# A nanobody against a Mucilaginibacter transcriptional repressor

The target was a transcriptional repressor from Mucilaginibacter, or possibly one domain of it: MNYQTQIHRASKSRLTEKQKEYNRVNDLIVEFINTLTDTKDAEFLWLEITKKGYKMSITSFYSRLKKLVEAGLIIKIHVANNKFVYKSTLY

The starting nanobody was: QLQLVESGGGLVQAGGSLRLSCTASGRANLMGWFRQGPGKEREFVALINLRVDRTYYADSVKGRFTISRDNAKNTLYLQMNSLKSEDTAVYYCAASQSPGEMTDSTVYWGKGTRVTVSS

A model of the two together, with the target as the first chain:
Amino acid sequence: MNYQTQIHRASKSRLTEKQKEYNRVNDLIVEFINTLTDTKDAEFLWLEITKKGYKMSITSFYSRLKKLVEAGLIIKIHVANNKFVYKSTLY
Amino acid sequence: QLQLVESGGGLVQAGGSLRLSCTASGRANLMGWFRQGPGKEREFVALINLRVDRTYYADSVKGRFTISRDNAKNTLYLQMNSLKSEDTAVYYCAASQSPGEMTDSTVYWGKGTRVTVSS
């Protein structure tokens, strides 16, 4: 199940091309996180996504992570000392 | 309001084993264990994602601790093997009804169970 499918359940609205691209990038982020067998913090994930050619501000990246966590597509864990890590739901 | 009750803590020699239990009063999507050692902040130990039956462990406990659950009894377990003095802590059961968030804003906490590992 992907992010685009998740958000369509609650809304029957048509998606603009901008919304489709936003959702596609979110799906690529989940796909990348699903290749990881361990947890990573947001900065590591952001740098790796940037290296793969998906340029965005760190603020925009945190917003995307928040939506992916809310959709249950990735897991956010408070691990220690106000430190947060993210993991795949598949492993 | 979700309630969690831990048991199984105690005094154990280094190299020994203990099994912690946590019974939940209701349904959760994520459950896990945290611990707080003397003079330390509470830290993550282990997580199970009950929606997909997947587990995750802190590096410090990988290979030594196993999280599991009994679906029929709504009970979470932490099997702790090869215990070390640095594992001495109060262990807290934690549960979240969020599908993806295991943080202070979403977590219900148990009262904790003390584990002391003597050298």

The site centred on a target strand running from Ile75 to Ala80, which offered hydrophobic side chains and backbone hydrogen bonds, with loops on either side. Residues are numbered sequentially along each chain, not by an antibody scheme. All structures and outcomes were computed from models of the interface, not measured. Each variant was made from the best design so far, called the template.

## Glycine 100 to phenylalanine

The binder's Gly100 shared a backbone hydrogen bond with target Lys76. With phenylalanine there, predicted affinity decreased sharply. No reliable binding mode emerged, perhaps because the ring kept the two backbones apart.

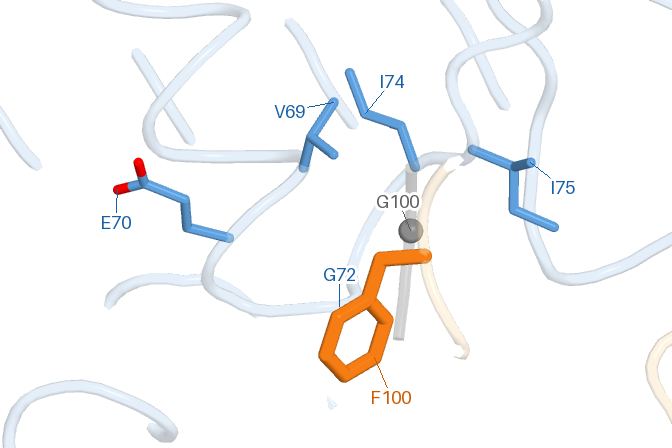
Glycine 100 (gray) to phenylalanine (orange), with target residues including Gly72 and Ile75 in blue. Here and below, any dashes link polar atoms that lie close in one sampled model; some don't hold up in repeat predictions, and the text doesn't count them.

## Leucine 30 to phenylalanine

Leu30 rested against target Ile75. The phenylalanine variant was expected to bind far less avidly than the template. It could not be placed with confidence, suggesting that shape mattered here as well as hydrophobicity.

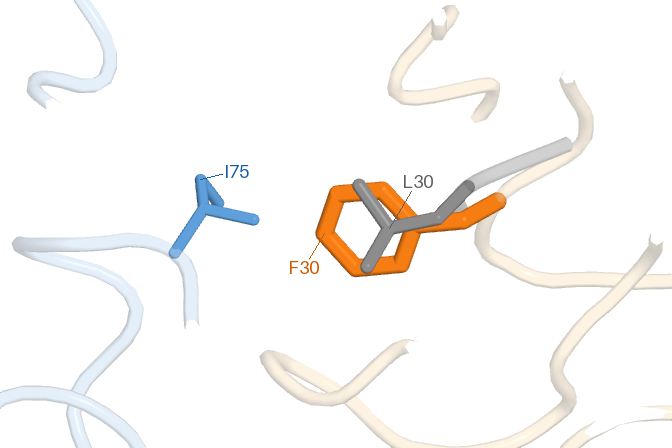
Leucine 30 to phenylalanine, beside target Ile75.

## Proline 99 to tyrosine and methionine 102 to aspartate

Pro99 touched target Gly72, while Met102 lay against Ile77 and paired its backbone with Lys76 and His78. The mutations left the modelled hold much looser. The complex became uncertain; a charge beside Ile77 may have been costly, but neither change was tested alone.

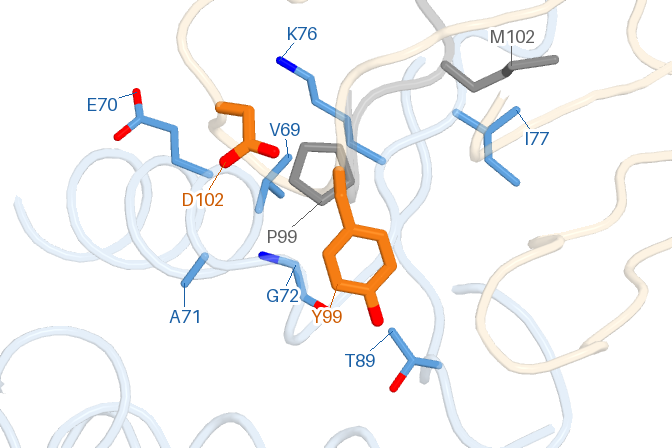
Proline 99 to tyrosine and methionine 102 to aspartate, overlaid on the earlier pose near target Gly72 and Ile77.

## Threonine 106 to valine

Thr106 had no lasting contact with the target. The valine variant's predicted affinity increased greatly, and it became the template. Valine made no steady contact either, but binder Asp104 now lay against target His78, while Arg54 lost its packing against target Leu90. Replacing a hydroxyl with a methyl may have settled the binder's loop, though the contacts alone did not explain the gain.

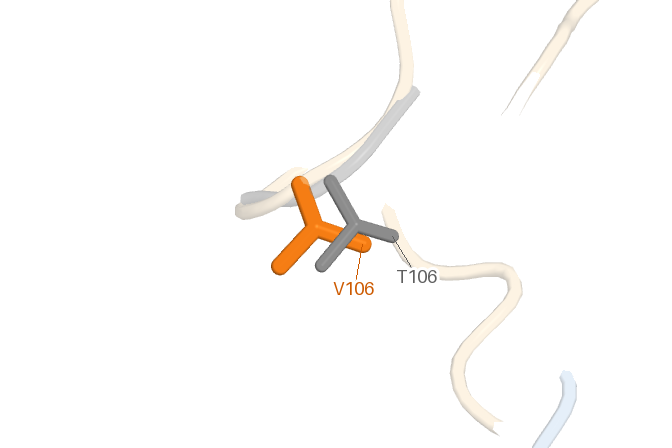
Threonine 106 to valine, with no target residue near enough to draw.

## Threonine 103 to leucine and aspartate 104 to threonine

Thr103 nestled against target Lys76, His78 and Phe84, and Asp104 touched and hydrogen-bonded to His78. The variant was predicted to bind far less avidly. It found no convincing orientation, possibly through crowding at 103, loss of the bond at 104, or both.

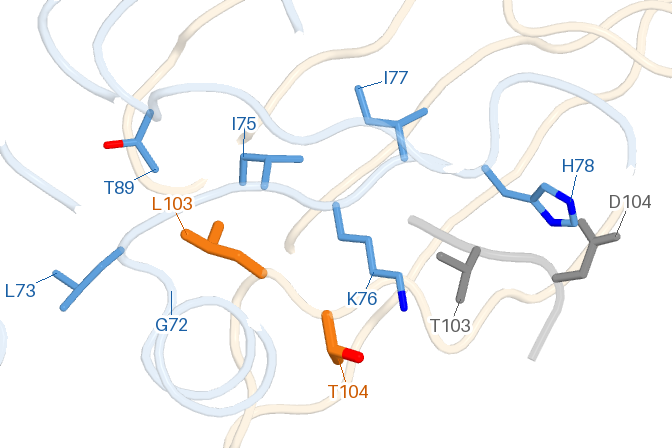
Threonine 103 to leucine and aspartate 104 to threonine, overlaid on the earlier pose near target Lys76 and His78.

## Leucine 47 to phenylalanine and tyrosine 56 to lysine

Both residues touched target Ile77; Tyr56 also met Lys87 and hydrogen-bonded to Thr39. The pair left the computed hold far looser. No dependable complex resulted. Lysine may have been repelled by target Lys87, or phenylalanine may have fitted poorly.

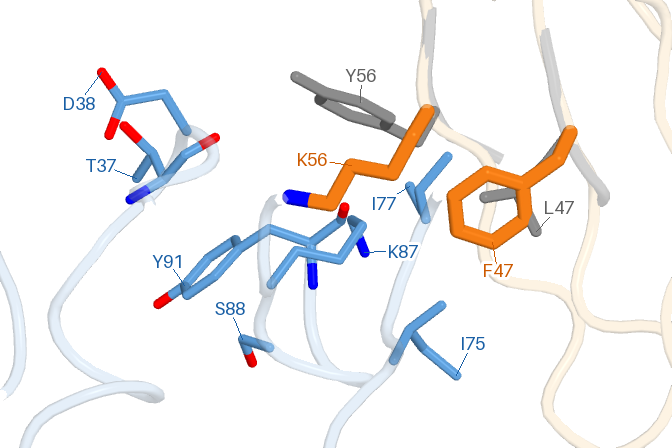
Leucine 47 to phenylalanine and tyrosine 56 to lysine, overlaid on the earlier pose near target Ile77 and Lys87.

## Glycine 100 to tryptophan

Tryptophan replaced the glycine bonded to the backbone of target Lys76. Predicted affinity fell steeply. The binder's placement was uncertain, again suggesting too little room for a ring.

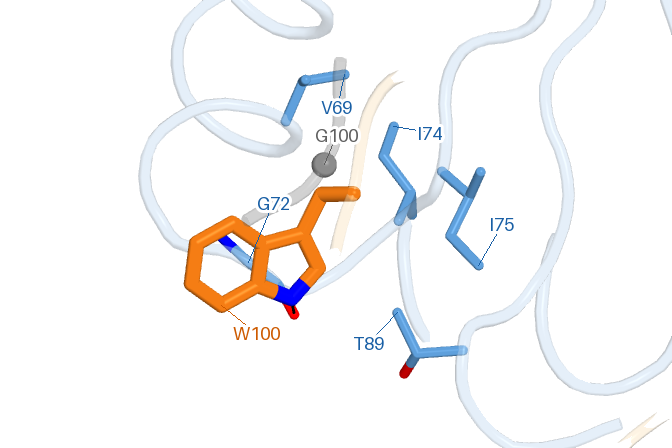
Glycine 100 to tryptophan, near target Val69, Gly72 and Ile75.

## Leucine 30 to arginine and arginine 54 to isoleucine

Leu30 contacted target Ile75, whereas Arg54 only grazed Thr89 and Leu90. The variant was expected to bind much less avidly. Its interface was unresolved. A charge against Ile75 was a plausible cause, though inseparable from the change at 54.

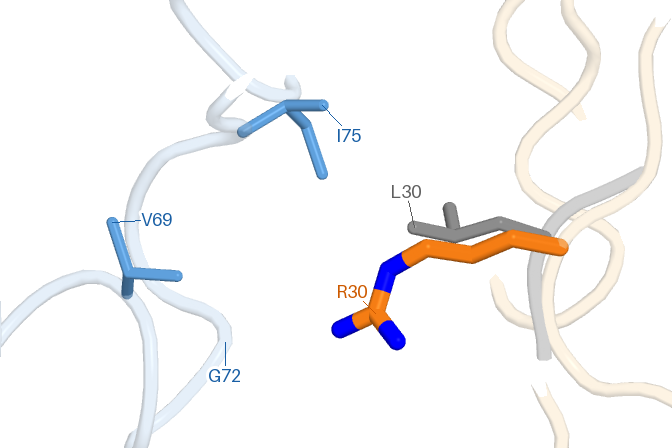
Leucine 30 to arginine, overlaid on the earlier pose near target Ile75.

## Leucine 47 to aspartate and arginine 51 to glycine

Leu47 lay against target Ile77, and Arg51 brushed Ala71 and Gly72. These mutations greatly loosened the predicted hold. No trustworthy arrangement emerged. Burying a carboxylate against isoleucine is generally unfavorable, and glycine may also have made its loop more mobile.

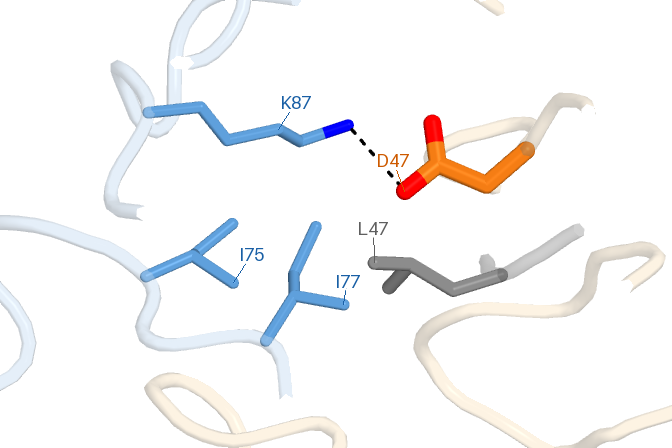
Leucine 47 to aspartate, near target Ile75, Ile77 and Lys87.

## Methionine 102 to phenylalanine

Met102 formed backbone hydrogen bonds with target Lys76 and His78. The phenylalanine variant's predicted affinity increased, and the mutation was carried forward. Those bonds persisted, and binder Arg54 regained its packing against target Leu90. The rigid, nonpolar ring may have suited the surface around Ile77, although it made no new steady contact.

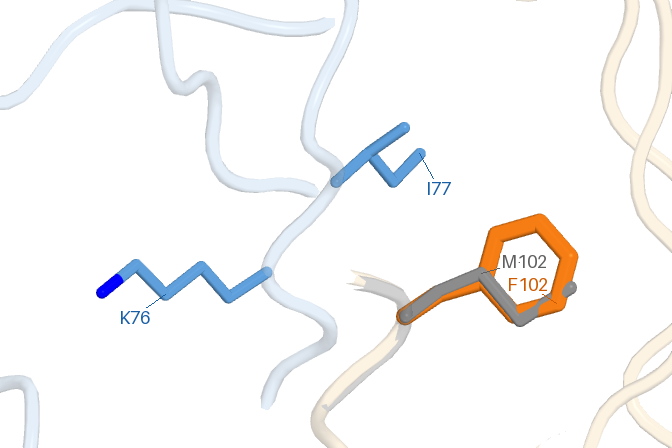
Methionine 102 to phenylalanine, beside target Lys76 and Ile77.

## Arginine 51 to tyrosine

In this template, Arg51 hydrogen-bonded to the backbone of target Gly72. The tyrosine variant was predicted to bind far less avidly. Tyrosine made no persistent contact; the lost bond, the lost charge or the ring's shape could each have contributed.

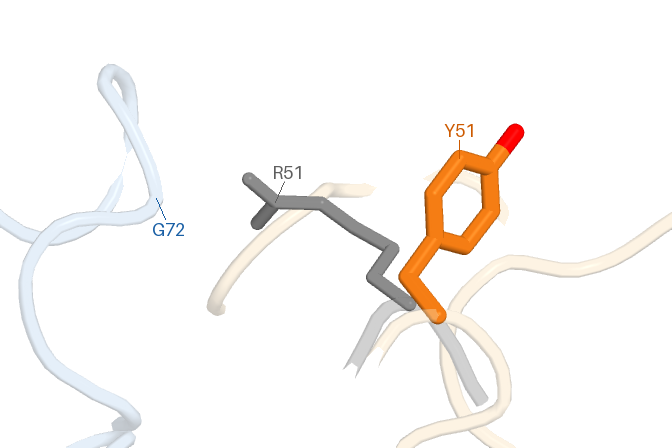
Arginine 51 to tyrosine, near target Gly72.

## Tyrosine 56 to phenylalanine and threonine 103 to tyrosine

Tyr56 hydrogen-bonded to target Thr39, and Thr103 sat against Lys76, His78 and Phe84. The pair left the modelled hold much looser. The binding mode was unclear. Removing the hydroxyl at 56, enlarging 103, or both may have been responsible.

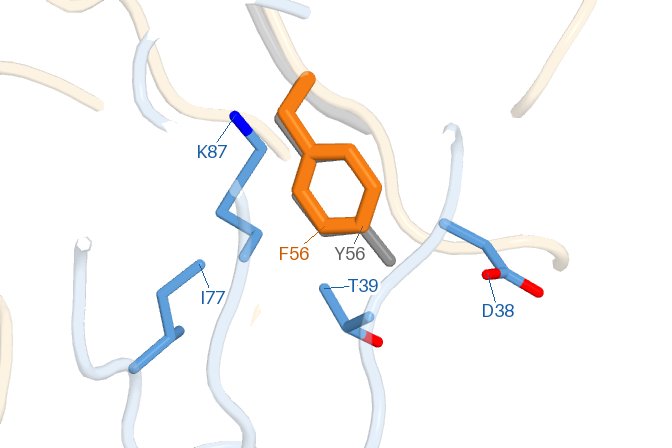
Tyrosine 56 to phenylalanine, near target Thr39, Ile77 and Lys87.

## Proline 99 to asparagine

Pro99 rested on target Gly72. With asparagine, predicted affinity was roughly maintained, and the template kept proline. Asparagine hydrogen-bonded to the backbone of target Glu70 while binder Arg51 lost its bond to Gly72, perhaps an even trade.

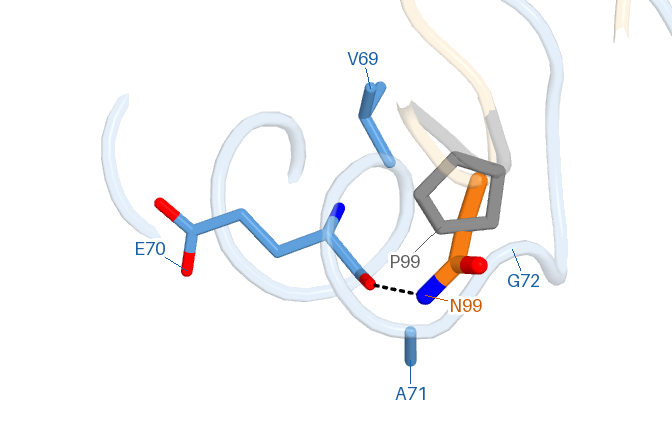
Proline 99 to asparagine, near target Glu70 and Gly72.

## Glycine 100 to leucine

Leucine put a branched aliphatic side chain on the residue paired with target Lys76. The variant was expected to bind far less avidly. It had no well-defined placement, so the difficulty apparently extended beyond aromatic rings.

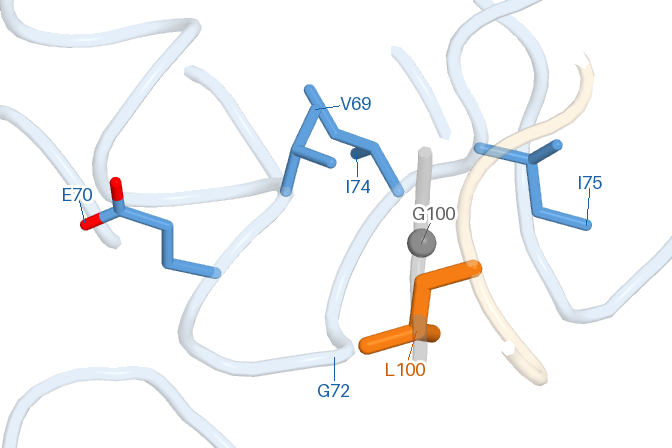
Glycine 100 to leucine, near target Gly72, Ile74 and Ile75.

## Glycine 100 to histidine

Histidine brought a polar ring to the same backbone contact with target Lys76. It left the computed hold far looser. Again no reliable complex formed, pointing to size or backbone geometry more than polarity.

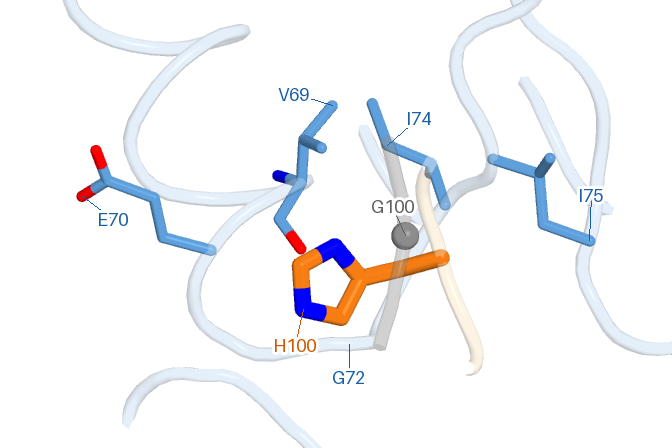
Glycine 100 to histidine, near target Glu70, Gly72 and Ile75.

## Threonine 55 to serine

Thr55 only skimmed target Tyr91. The serine variant was predicted to bind about as well as the template and was not retained. Serine kept the glancing contact, suggesting that the methyl group contributed little.

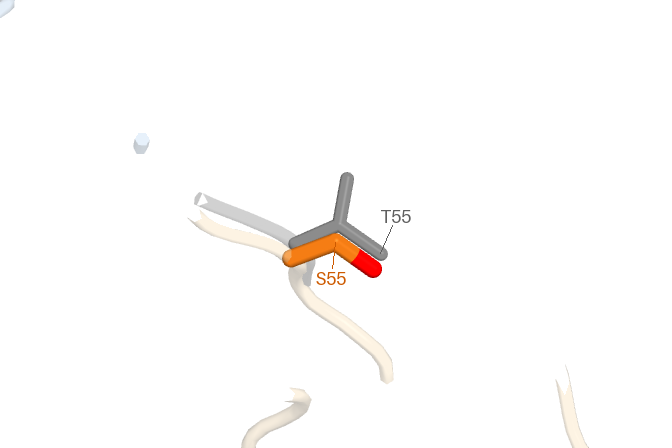
Threonine 55 to serine, with no target residue near enough to draw.

## Arginine 54 to lysine and valine 107 to leucine

Arg54 touched target Leu90 and hydrogen-bonded to its backbone; Val107 had no steady contact. Together the mutations tightened the predicted hold, and both were kept. Lys54 retained the packing without the bond, Leu107 made no lasting contact, and binder Phe102 settled against target Ile77. Binder Arg51 lost its bond to Gly72, so that bond was apparently dispensable. Better packing may explain the gain, but neither mutation could be credited alone.

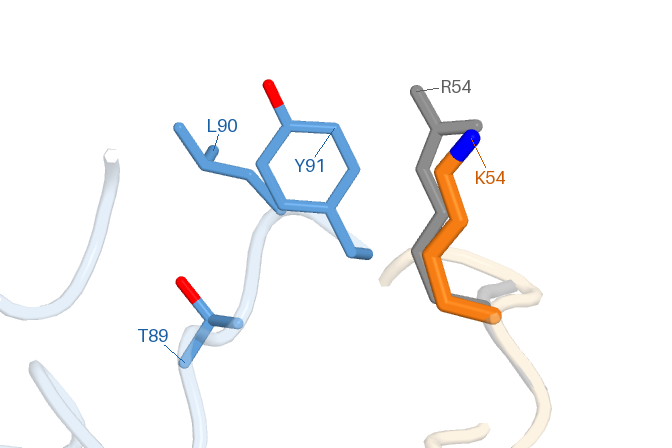
Arginine 54 to lysine, near target Thr89, Leu90 and Tyr91.

## The resulting design

The best design carried threonine 106 to valine, methionine 102 to phenylalanine, arginine 54 to lysine and valine 107 to leucine. It was predicted to bind far better than the start, through a confidently modelled interface.

Its sequence was: QLQLVESGGGLVQAGGSLRLSCTASGRANLMGWFRQGPGKEREFVALINLRVDKTYYADSVKGRFTISRDNAKNTLYLQMNSLKSEDTAVYYCAASQSPGEFTDSVLYWGKGTRVTVSS

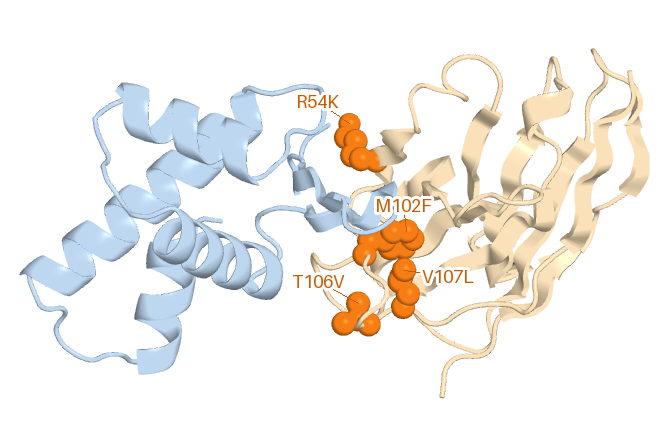
The final complex, with the target pale blue, the binder pale orange and the changed side chains as orange spheres.

## What the target asked of a binder

The predictions favored backbone pairing with the target strand, through binder Gly100, Phe102 and Phe44, alongside nonpolar cover for target Ile75, Ile77 and Val79 from Leu30, Phe44, Leu47 and Phe102. Around this core, binder Tyr56 hydrogen-bonded to target Asp38 and Thr39, compact Thr103 and Asp104 met His78, Glu41 bonded to Asn81, and Lys62 formed a salt bridge with Asp38, despite the like charge of binder Asp59 nearby.

The models also favored valine at 106, away from direct contact, and lysine 54 together with leucine 107. They tolerated serine at 55 and asparagine at 99. They disfavored bulk at 100, phenylalanine at 30 and tyrosine at 51. Charges at 30, 47 or 102, larger residues at 103 and replacement of Tyr56 also appeared unfavorable, although that evidence came only from paired mutations.